Interviewer: An arginine on a helix of the target, an acylphosphatase from a Burkholderiaceae bacterium, faces both chains of this antibody Fv. I'll call the binder's heavy and light chains HC and LC, numbering each sequentially.

The target is: MPALHYRITGAVQGVGFRYFMCIEARRLRLAGWVRNLGDGSVEALAAGEETALNHLSDWARAGPSGSRVDCVQVRAASDSEAADAAHSFNQRSSA

The starting binder is: VH: EVQLVQSGAEVKKPGESLKISCRGSGYTFTSYLIGWVRQMPGKGLEWMGIIFPKQGAARYSPSFQGQVTISADKSINTAYLQWSSLKASDTAMYYCARTPHEIDSPTVAFAYWGQGTLVTVSS VL: DIQMTQSPSSLSASVGDRVTITCRASQSILHFLNWYQQKPGKTPKLLIYAADNLESGVPSRFSGSGSGTDFTLTISSLQPEDFATYYCQQDVSTLSRSFGQGTKVEIK

Here is the predicted structure of the unmutated complex.
């Protein structure tokens, strides 16, 4: 199953980014997680159908209202990362 | 029963400001997406933007970004569409519409519609 | 930026005819396609959501099909009350709701 890792920078914390990302990803039937990082960025992992992943990526580049997305770094997830995304899309503890 | 009741028709001049309203009743206002749709005379439906009243977050279609402001007042279950300076080309019917289910549902089509607000902008 | 193109722009048909309206997306929208009906002077009404799900209270002569980029609304036996303009709309993201330009259906 395809999987992507995301690093999202900009004014992306404290704006509902994680909440809305979960809504979008669940609607697209993607598994994975999203969390805040200490440097102010948002990190995510999403696994599922490739077209659905592309739509989540497009959503992340726009971001929710009130955010400013400067960059979305996307790469293929490793097999171990993909296994970590087993069931549904949820918020994960900040790191 | 779910109802969306919009403010009455407006006749305005170019350069004037305007704020029209959409009051939701019969449901938990903050749990559902509200969208705004424009229909110019004799033309099709155009999506303008949406708002999540619980978060106050609005998102605009590219054609309307910077042209209008979408907001909500949760204390009176009301969404708003607002212009700072109207143009004659803003003459249109404006609808508000709500999704069928709470925002974490996969179904976000516009299932409930307000009656529309006719805005006429002319000198 | 997903563009929705309907075909035809208008049509005339007789009561009882099968009517087909198509909608094409500029990129895949999976199954996230809705159909609306708007009768003259009235508010729009949701007919079909998620490509092929009939909204409650909509007559069974209406059906939807398709996925990806190509979608169809079919009226199996056109009735006089089906005179209206029909719109497709994508909602693949909760942040975007592009409409097609509409198809006007006239009854001969």
């Amino acid at each position: 199953m395809p999987a992507l890792h995301y690093r999202i920078t900009g004014a992306v914390q404290g704006v509902g980014f994680r909440y809305f990302m979960c809504i979008e990803a669940r609607r697209l039937r993607l598994a994975g997680w999203v969390r805040n990082l200490g440097d102010g960025s948002v990190e995510a992992l999403a696994a599922g159908e490739e077209t659905a992943l592309n739509h989540l990526s497009d959503w992340a580049r726009a971001g929710p209202s009130g955010s400013r997305v400067d960059c979305v770094q996307v790469r293929a997830a490793s097999d171990s990362e993909a296994a970590d995304a087993a069931h549904s899309f949820n918020q994960r503890s900040s790191a | 029963e779910v109802q969306l009741v919009q403010s009455g028709a407006e006749v305005k001049k170019p350069g004037e400001s305007l704020k029209i309203s959409c009051r939701g009743s019969g449901y938990t206002f903050t749990s559902y997406l509200i969208g705004w749709v424009r229909q110019m005379p004799g033309k099709g439906l155009e999506w303008m933007g949406i708002i999540f009243p619980k978060q106050g977050a609005a998102r605009y279609s590219p054609s309307f970004q910077g042209q209008v402001t979408i907001s909500a007042d949760k204390s009176i279950n009301t969404a708003y569409l607002q212009w700072s300076s109207l143009k004659a080309s803003d003459t249109a019917m404006y609808y508000c519409a709500r999704t069928p289910h709470e925002i974490d549902s996969p179904t976000v089509a516009f299932a409930y519609w307000g009656q529309g607000t006719l805005v006429t902008v002319s000198s | 930026d997903i563009q929705m193109t309907q075909s035809p722009s208008s049509l005339s048909a007789s009561v009882g005819d099968r009517v087909t309206i198509t909608c094409r997306a500029s990129q895949s929208i999976l199954h996230f396609l809705n159909w609306y009906q708007q009768k003259p002077g009235k508010t729009p009404k949701l007919l079909i959501y998620a490509a092929d799900n009939l909204e409650s209270g909509v007559p069974s002569r209406f059906s939807g099909s398709g996925s990806g980029t190509d979608f169809t609304l079919t009226i199996s036996s056109l009735q006089p009350e089906d005179f209206a303009t029909y719109y497709c709309q994508q909602d693949v993201s909760t942040l975007s709701r592009s409409f097609g330009q509409g198809t006007k259906v006239e009854i001969k």

What surrounds that arginine?

Designer: Target R27 meets LC F32, D91, V92 and T94, plus the backbone of HC P106. The HC also covers target F20, I23 and the loop around S65, while the LC reaches target E24, T51, A52 and H55. All structures and outcomes here are computed, and none has been confirmed by experiment. Each variant is compared with the template, the best design so far.

Interviewer: Does HC A57->V + LC D91->N outperform the template?

Designer: No, it is predicted to bind far worse. In the template, HC A57 rests against target S65 and LC D91 forms a salt bridge with R27. Valine adds bulk and asparagine removes the charge. Either could hurt, but the variant has no reliable pose to inspect.

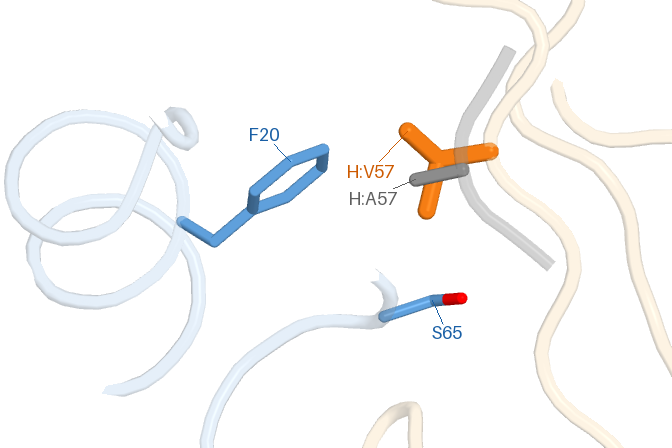
HC A57->V near target F20 and S65, with the old side chain gray, the new one orange and target residues blue. Throughout, dashed lines are the polar contacts of just the one model drawn; only those that persist from model to model count as bonds in the text.

Interviewer: If HC I103->E + LC F32->S were the only difference, would binding stay the same?

Designer: No, predicted binding falls sharply. HC I103 lies against target I23, and LC F32 against R27. Both hydrophobic side chains become polar, and no convincing complex emerges, so their effects can't be separated.

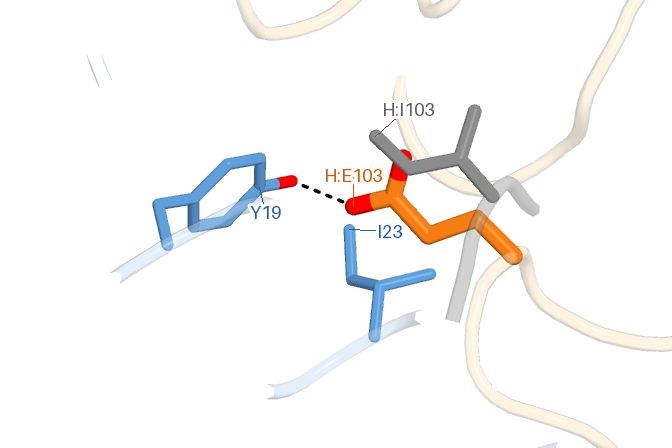
HC I103->E beside target Y19 and I23.

Interviewer: True or false: LC I29->L boosts affinity.

Designer: False; predicted affinity drops steeply. Both residues only graze target H55, so the contacts don't explain it. Perhaps isoleucine's branching helps shape CDR-L1.

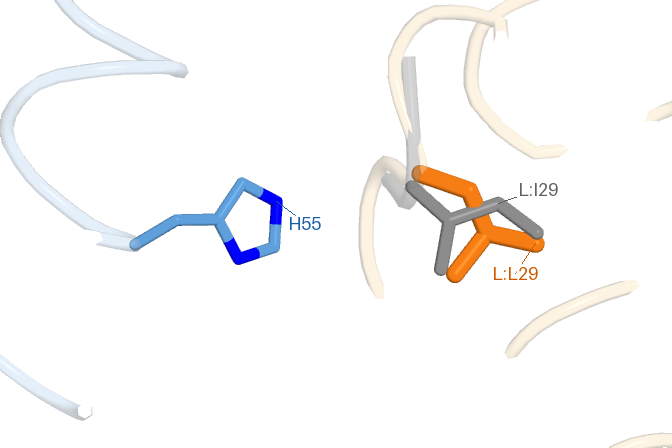
LC I29->L near target H55.

Interviewer: How would you describe the impact of HC F52->V + LC T94->K?

Designer: Strongly negative, most likely, with no dependable pose. In the template, HC F52 leans on target F20, while LC T94 hydrogen-bonds to E24 and touches R27. Valine may be too short, or lysine may lose threonine's fit and bring positive charge too near R27.

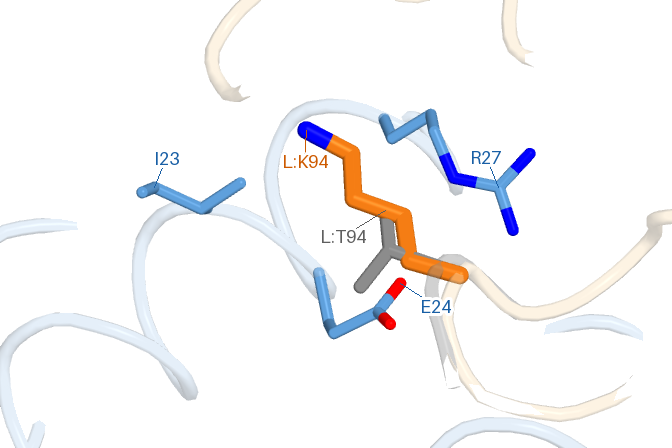
LC T94->K among target I23, E24 and R27.

Interviewer: Does HC I103->P beat the template?

Designer: No, it is predicted to underperform. Proline still contacts target I23. HC Q55 gains contact with target Y19 and HC D104 a salt bridge with R26, while HC P106 loses its backbone hydrogen bond to R27. Proline may constrain CDR-H3 awkwardly; the added contacts bring no net benefit.

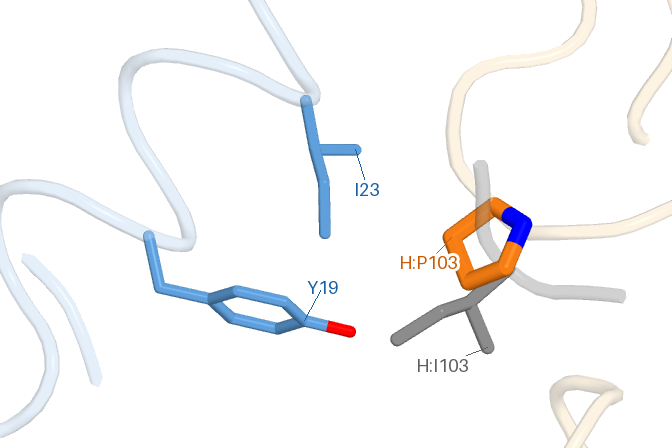
HC I103->P beside target Y19 and I23.

Interviewer: Would binding hold steady with HC V108->M + LC F32->M?

Designer: No, it is expected to decrease greatly. HC M108 presses on target R27, which valine only brushes, and LC M32 reaches L28 as well as R27. The HC P106 bond disappears again. Flexible methionine may be a poor substitute for a flat ring against arginine, though either swap could be responsible.

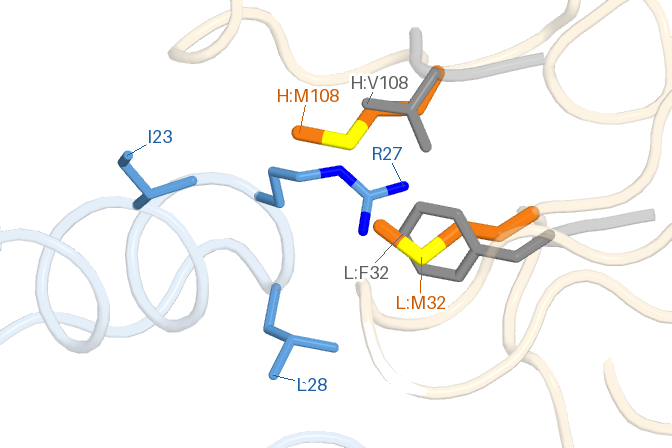
LC F32->M + HC V108->M around target I23, R27 and L28.

Interviewer: True or false: HC S105->G raises affinity.

Designer: True, predicted affinity goes up, and this becomes the template. Serine skims target R27, whereas glycine makes no lasting contact. The HC P106 bond goes here too, so it appears dispensable. The contacts don't account for the gain; glycine may let CDR-H3 settle more comfortably.

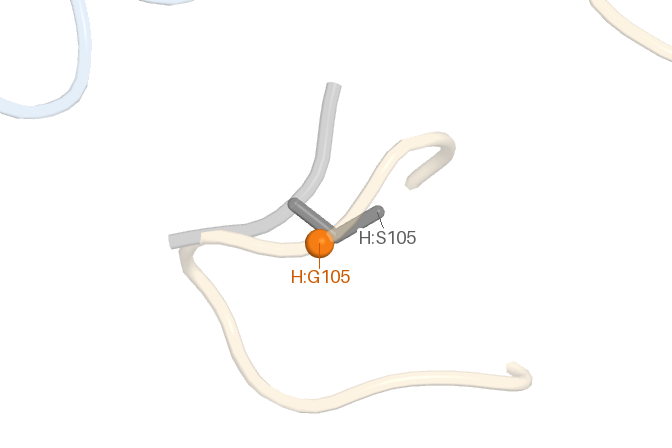
HC S105->G, with no target residue close enough to draw.

Interviewer: What is the impact of LC L30->N?

Designer: Very negative, by the prediction. Leucine sits against target T51 and A52, while asparagine only brushes them, L28 and E49. HC A57 gains contact with target F20 and LC S93 a hydrogen bond to E24, but these apparently can't replace a snug nonpolar fit.

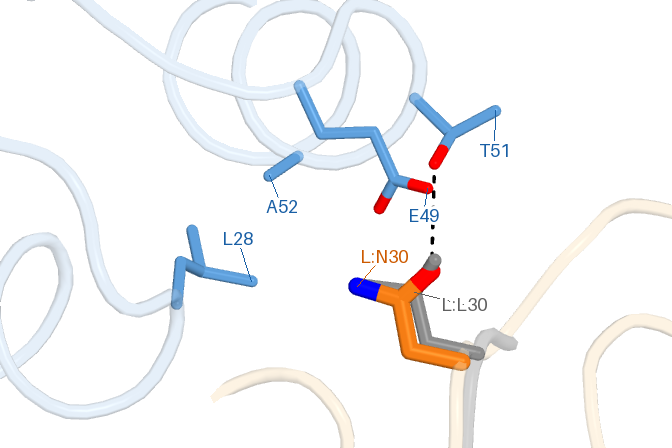
LC L30->N near target L28, E49, T51 and A52.

Interviewer: Does LC I29->R + LC L30->Y do better than the template?

Designer: No, its predicted binding is much poorer, and its placement is uncertain. Arginine puts a charge where isoleucine may support the loop, and tyrosine could be too large for leucine's spot on target T51 and A52. I can't single out either.

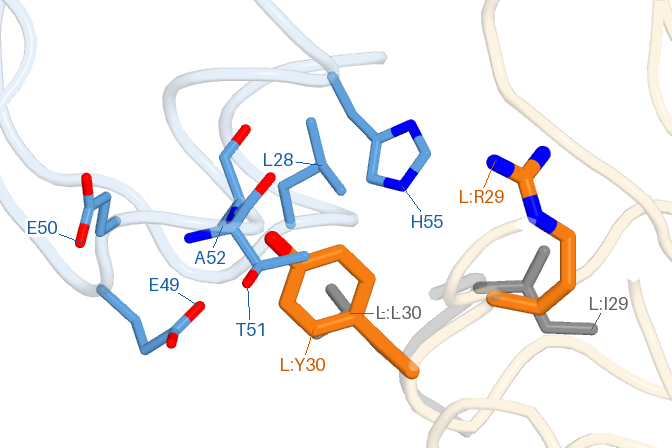
LC I29->R + LC L30->Y laid onto the template's pose, near target T51, A52 and H55.

Interviewer: With HC F52->L + HC Q55->F, would binding remain the same?

Designer: No, it is predicted to increase, making this the new template. HC L52 keeps the contact with target F20. HC Q55 touches F20 and hydrogen-bonds to the S65 backbone; phenylalanine gives up that bond but lies against both Y19 and F20. LC L95 also picks up F20. Better nonpolar coverage of those rings is a plausible reason, with the credit belonging to the pair.

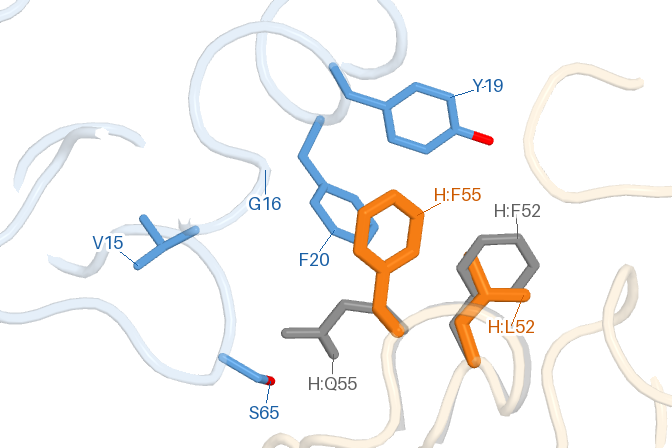
HC F52->L + HC Q55->F near target Y19, F20 and S65.

Interviewer: True or false: LC F32->S + LC S96->R improves affinity.

Designer: False; computed affinity is far lower. Serine scarcely reaches target R27, and neither residue at LC 96 makes steady contact with the target. The missing ring is the visible suspect, though the added arginine could act indirectly.

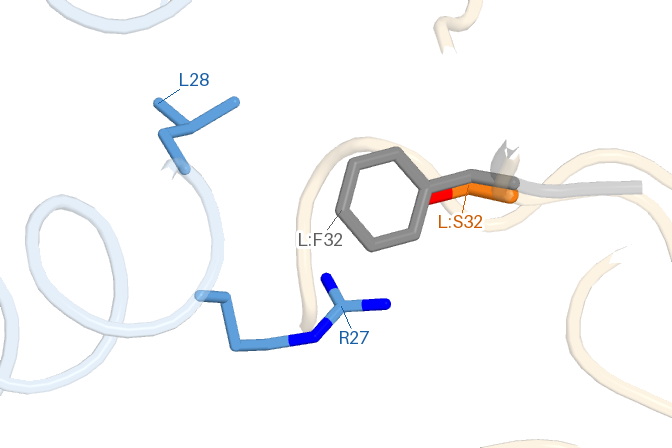
LC F32->S beside target R27 and L28.

Interviewer: How would you rate HC V108->F + LC F32->S?

Designer: Heavily unfavorable, most likely. HC F108 goes beyond valine's glancing touch to rest on target I23 and R27. But LC S32 hardly meets R27, LC T94 stops packing against it, and LC L95 shifts from F20 to D58 and W59. A ring supplied by the HC doesn't seem to stand in for the LC's.

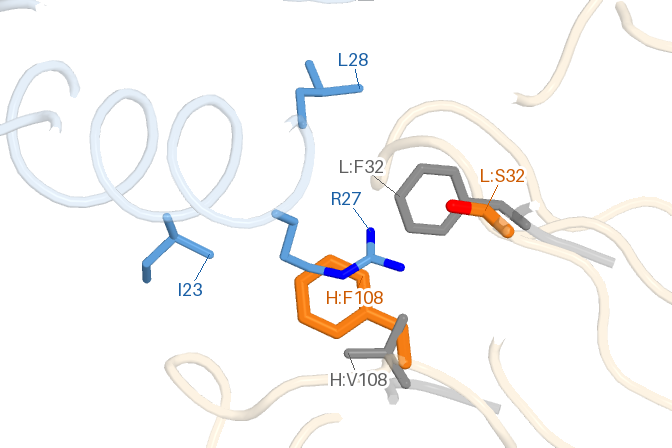
HC V108->F + LC F32->S around target I23, R27 and L28.

Interviewer: Does LC S93->V + LC L95->G outperform the template?

Designer: No, they are predicted to perform alike, so the template stays. Valine firms up serine's faint contact with target W59, glycine abandons leucine's contact with F20, and HC R59 loses a backbone hydrogen bond to S65. The changes may cancel, or may each matter little.

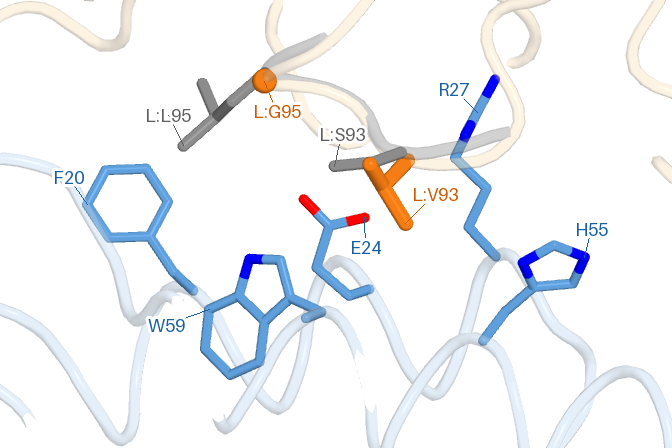
LC S93->V + LC L95->G near target F20, E24 and W59.

Interviewer: If LC F32->S were the only difference, would binding be unchanged?

Designer: No, the predicted loss is large, so this swap is damaging even alone. Serine leaves target R27 with little cover, and LC T94 loses its packing there too, although HC V108 gains some. LC L95 moves from F20 to W59. I infer that the ring gives arginine a broad surface and steadies neighboring contacts.

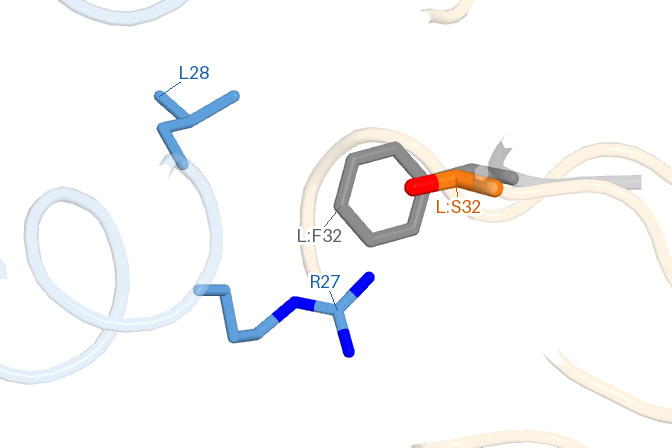
LC F32->S next to target R27 and L28.

Interviewer: True or false: HC R59->K + LC F32->Q strengthens binding.

Designer: False; modelled affinity is much weaker. HC R59 hydrogen-bonds along the target backbone from G63 to S65, whereas lysine only skirts that loop despite having the same charge. LC Q32 trades the ring's packing for hydrogen bonds to R27. That fits a preference for the ring, but the lysine may contribute too.

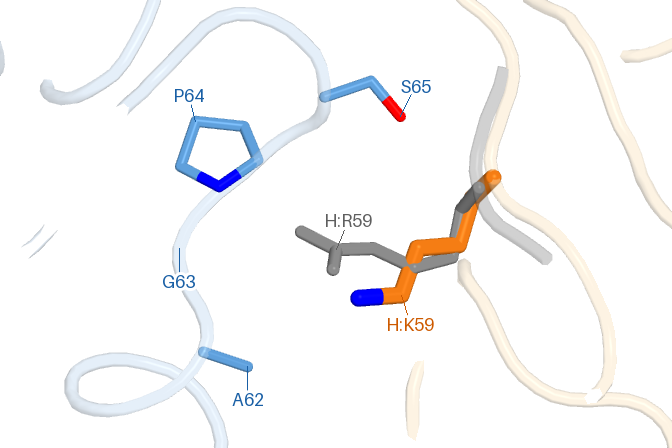
HC R59->K along target A62, G63, P64 and S65.

Interviewer: Which design comes out best overall?

Designer: The one carrying HC F52->L + HC Q55->F + HC S105->G, with the LC unchanged. It has a confident modelled interface and is predicted to bind better than the start.

Its sequence is: VH: EVQLVQSGAEVKKPGESLKISCRGSGYTFTSYLIGWVRQMPGKGLEWMGIILPKFGAARYSPSFQGQVTISADKSINTAYLQWSSLKASDTAMYYCARTPHEIDGPTVAFAYWGQGTLVTVSS VL: DIQMTQSPSSLSASVGDRVTITCRASQSILHFLNWYQQKPGKTPKLLIYAADNLESGVPSRFSGSGSGTDFTLTISSLQPEDFATYYCQQDVSTLSRSFGQGTKVEIK

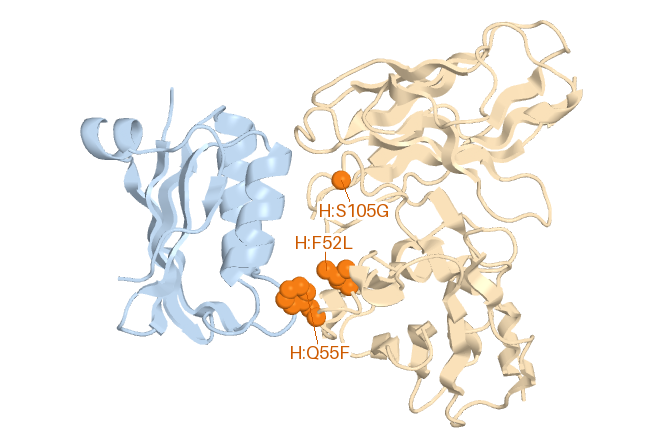
The whole final complex, with the target pale blue, the binder pale orange and side chains that differ from the start as orange spheres.

Interviewer: So what does this target want from a binder?

Designer: The predictions favor an aromatic ring at LC 32 against target R27, and leucine at LC 30 over T51 and A52, with isoleucine kept at LC 29. On the HC, they favor leucine at 52 paired with phenylalanine at 55 over target F20 and Y19, isoleucine at 103 against I23, and glycine at 105.

The favored design also keeps LC D91 paired with target R27, LC T94 bonded to E24 and HC R59 along the G63 to S65 backbone, though those positions change only in paired swaps. The predictions argue against small polar replacements at LC 30 or 32, proline at HC 103, and assuming that extra contacts mean stronger binding.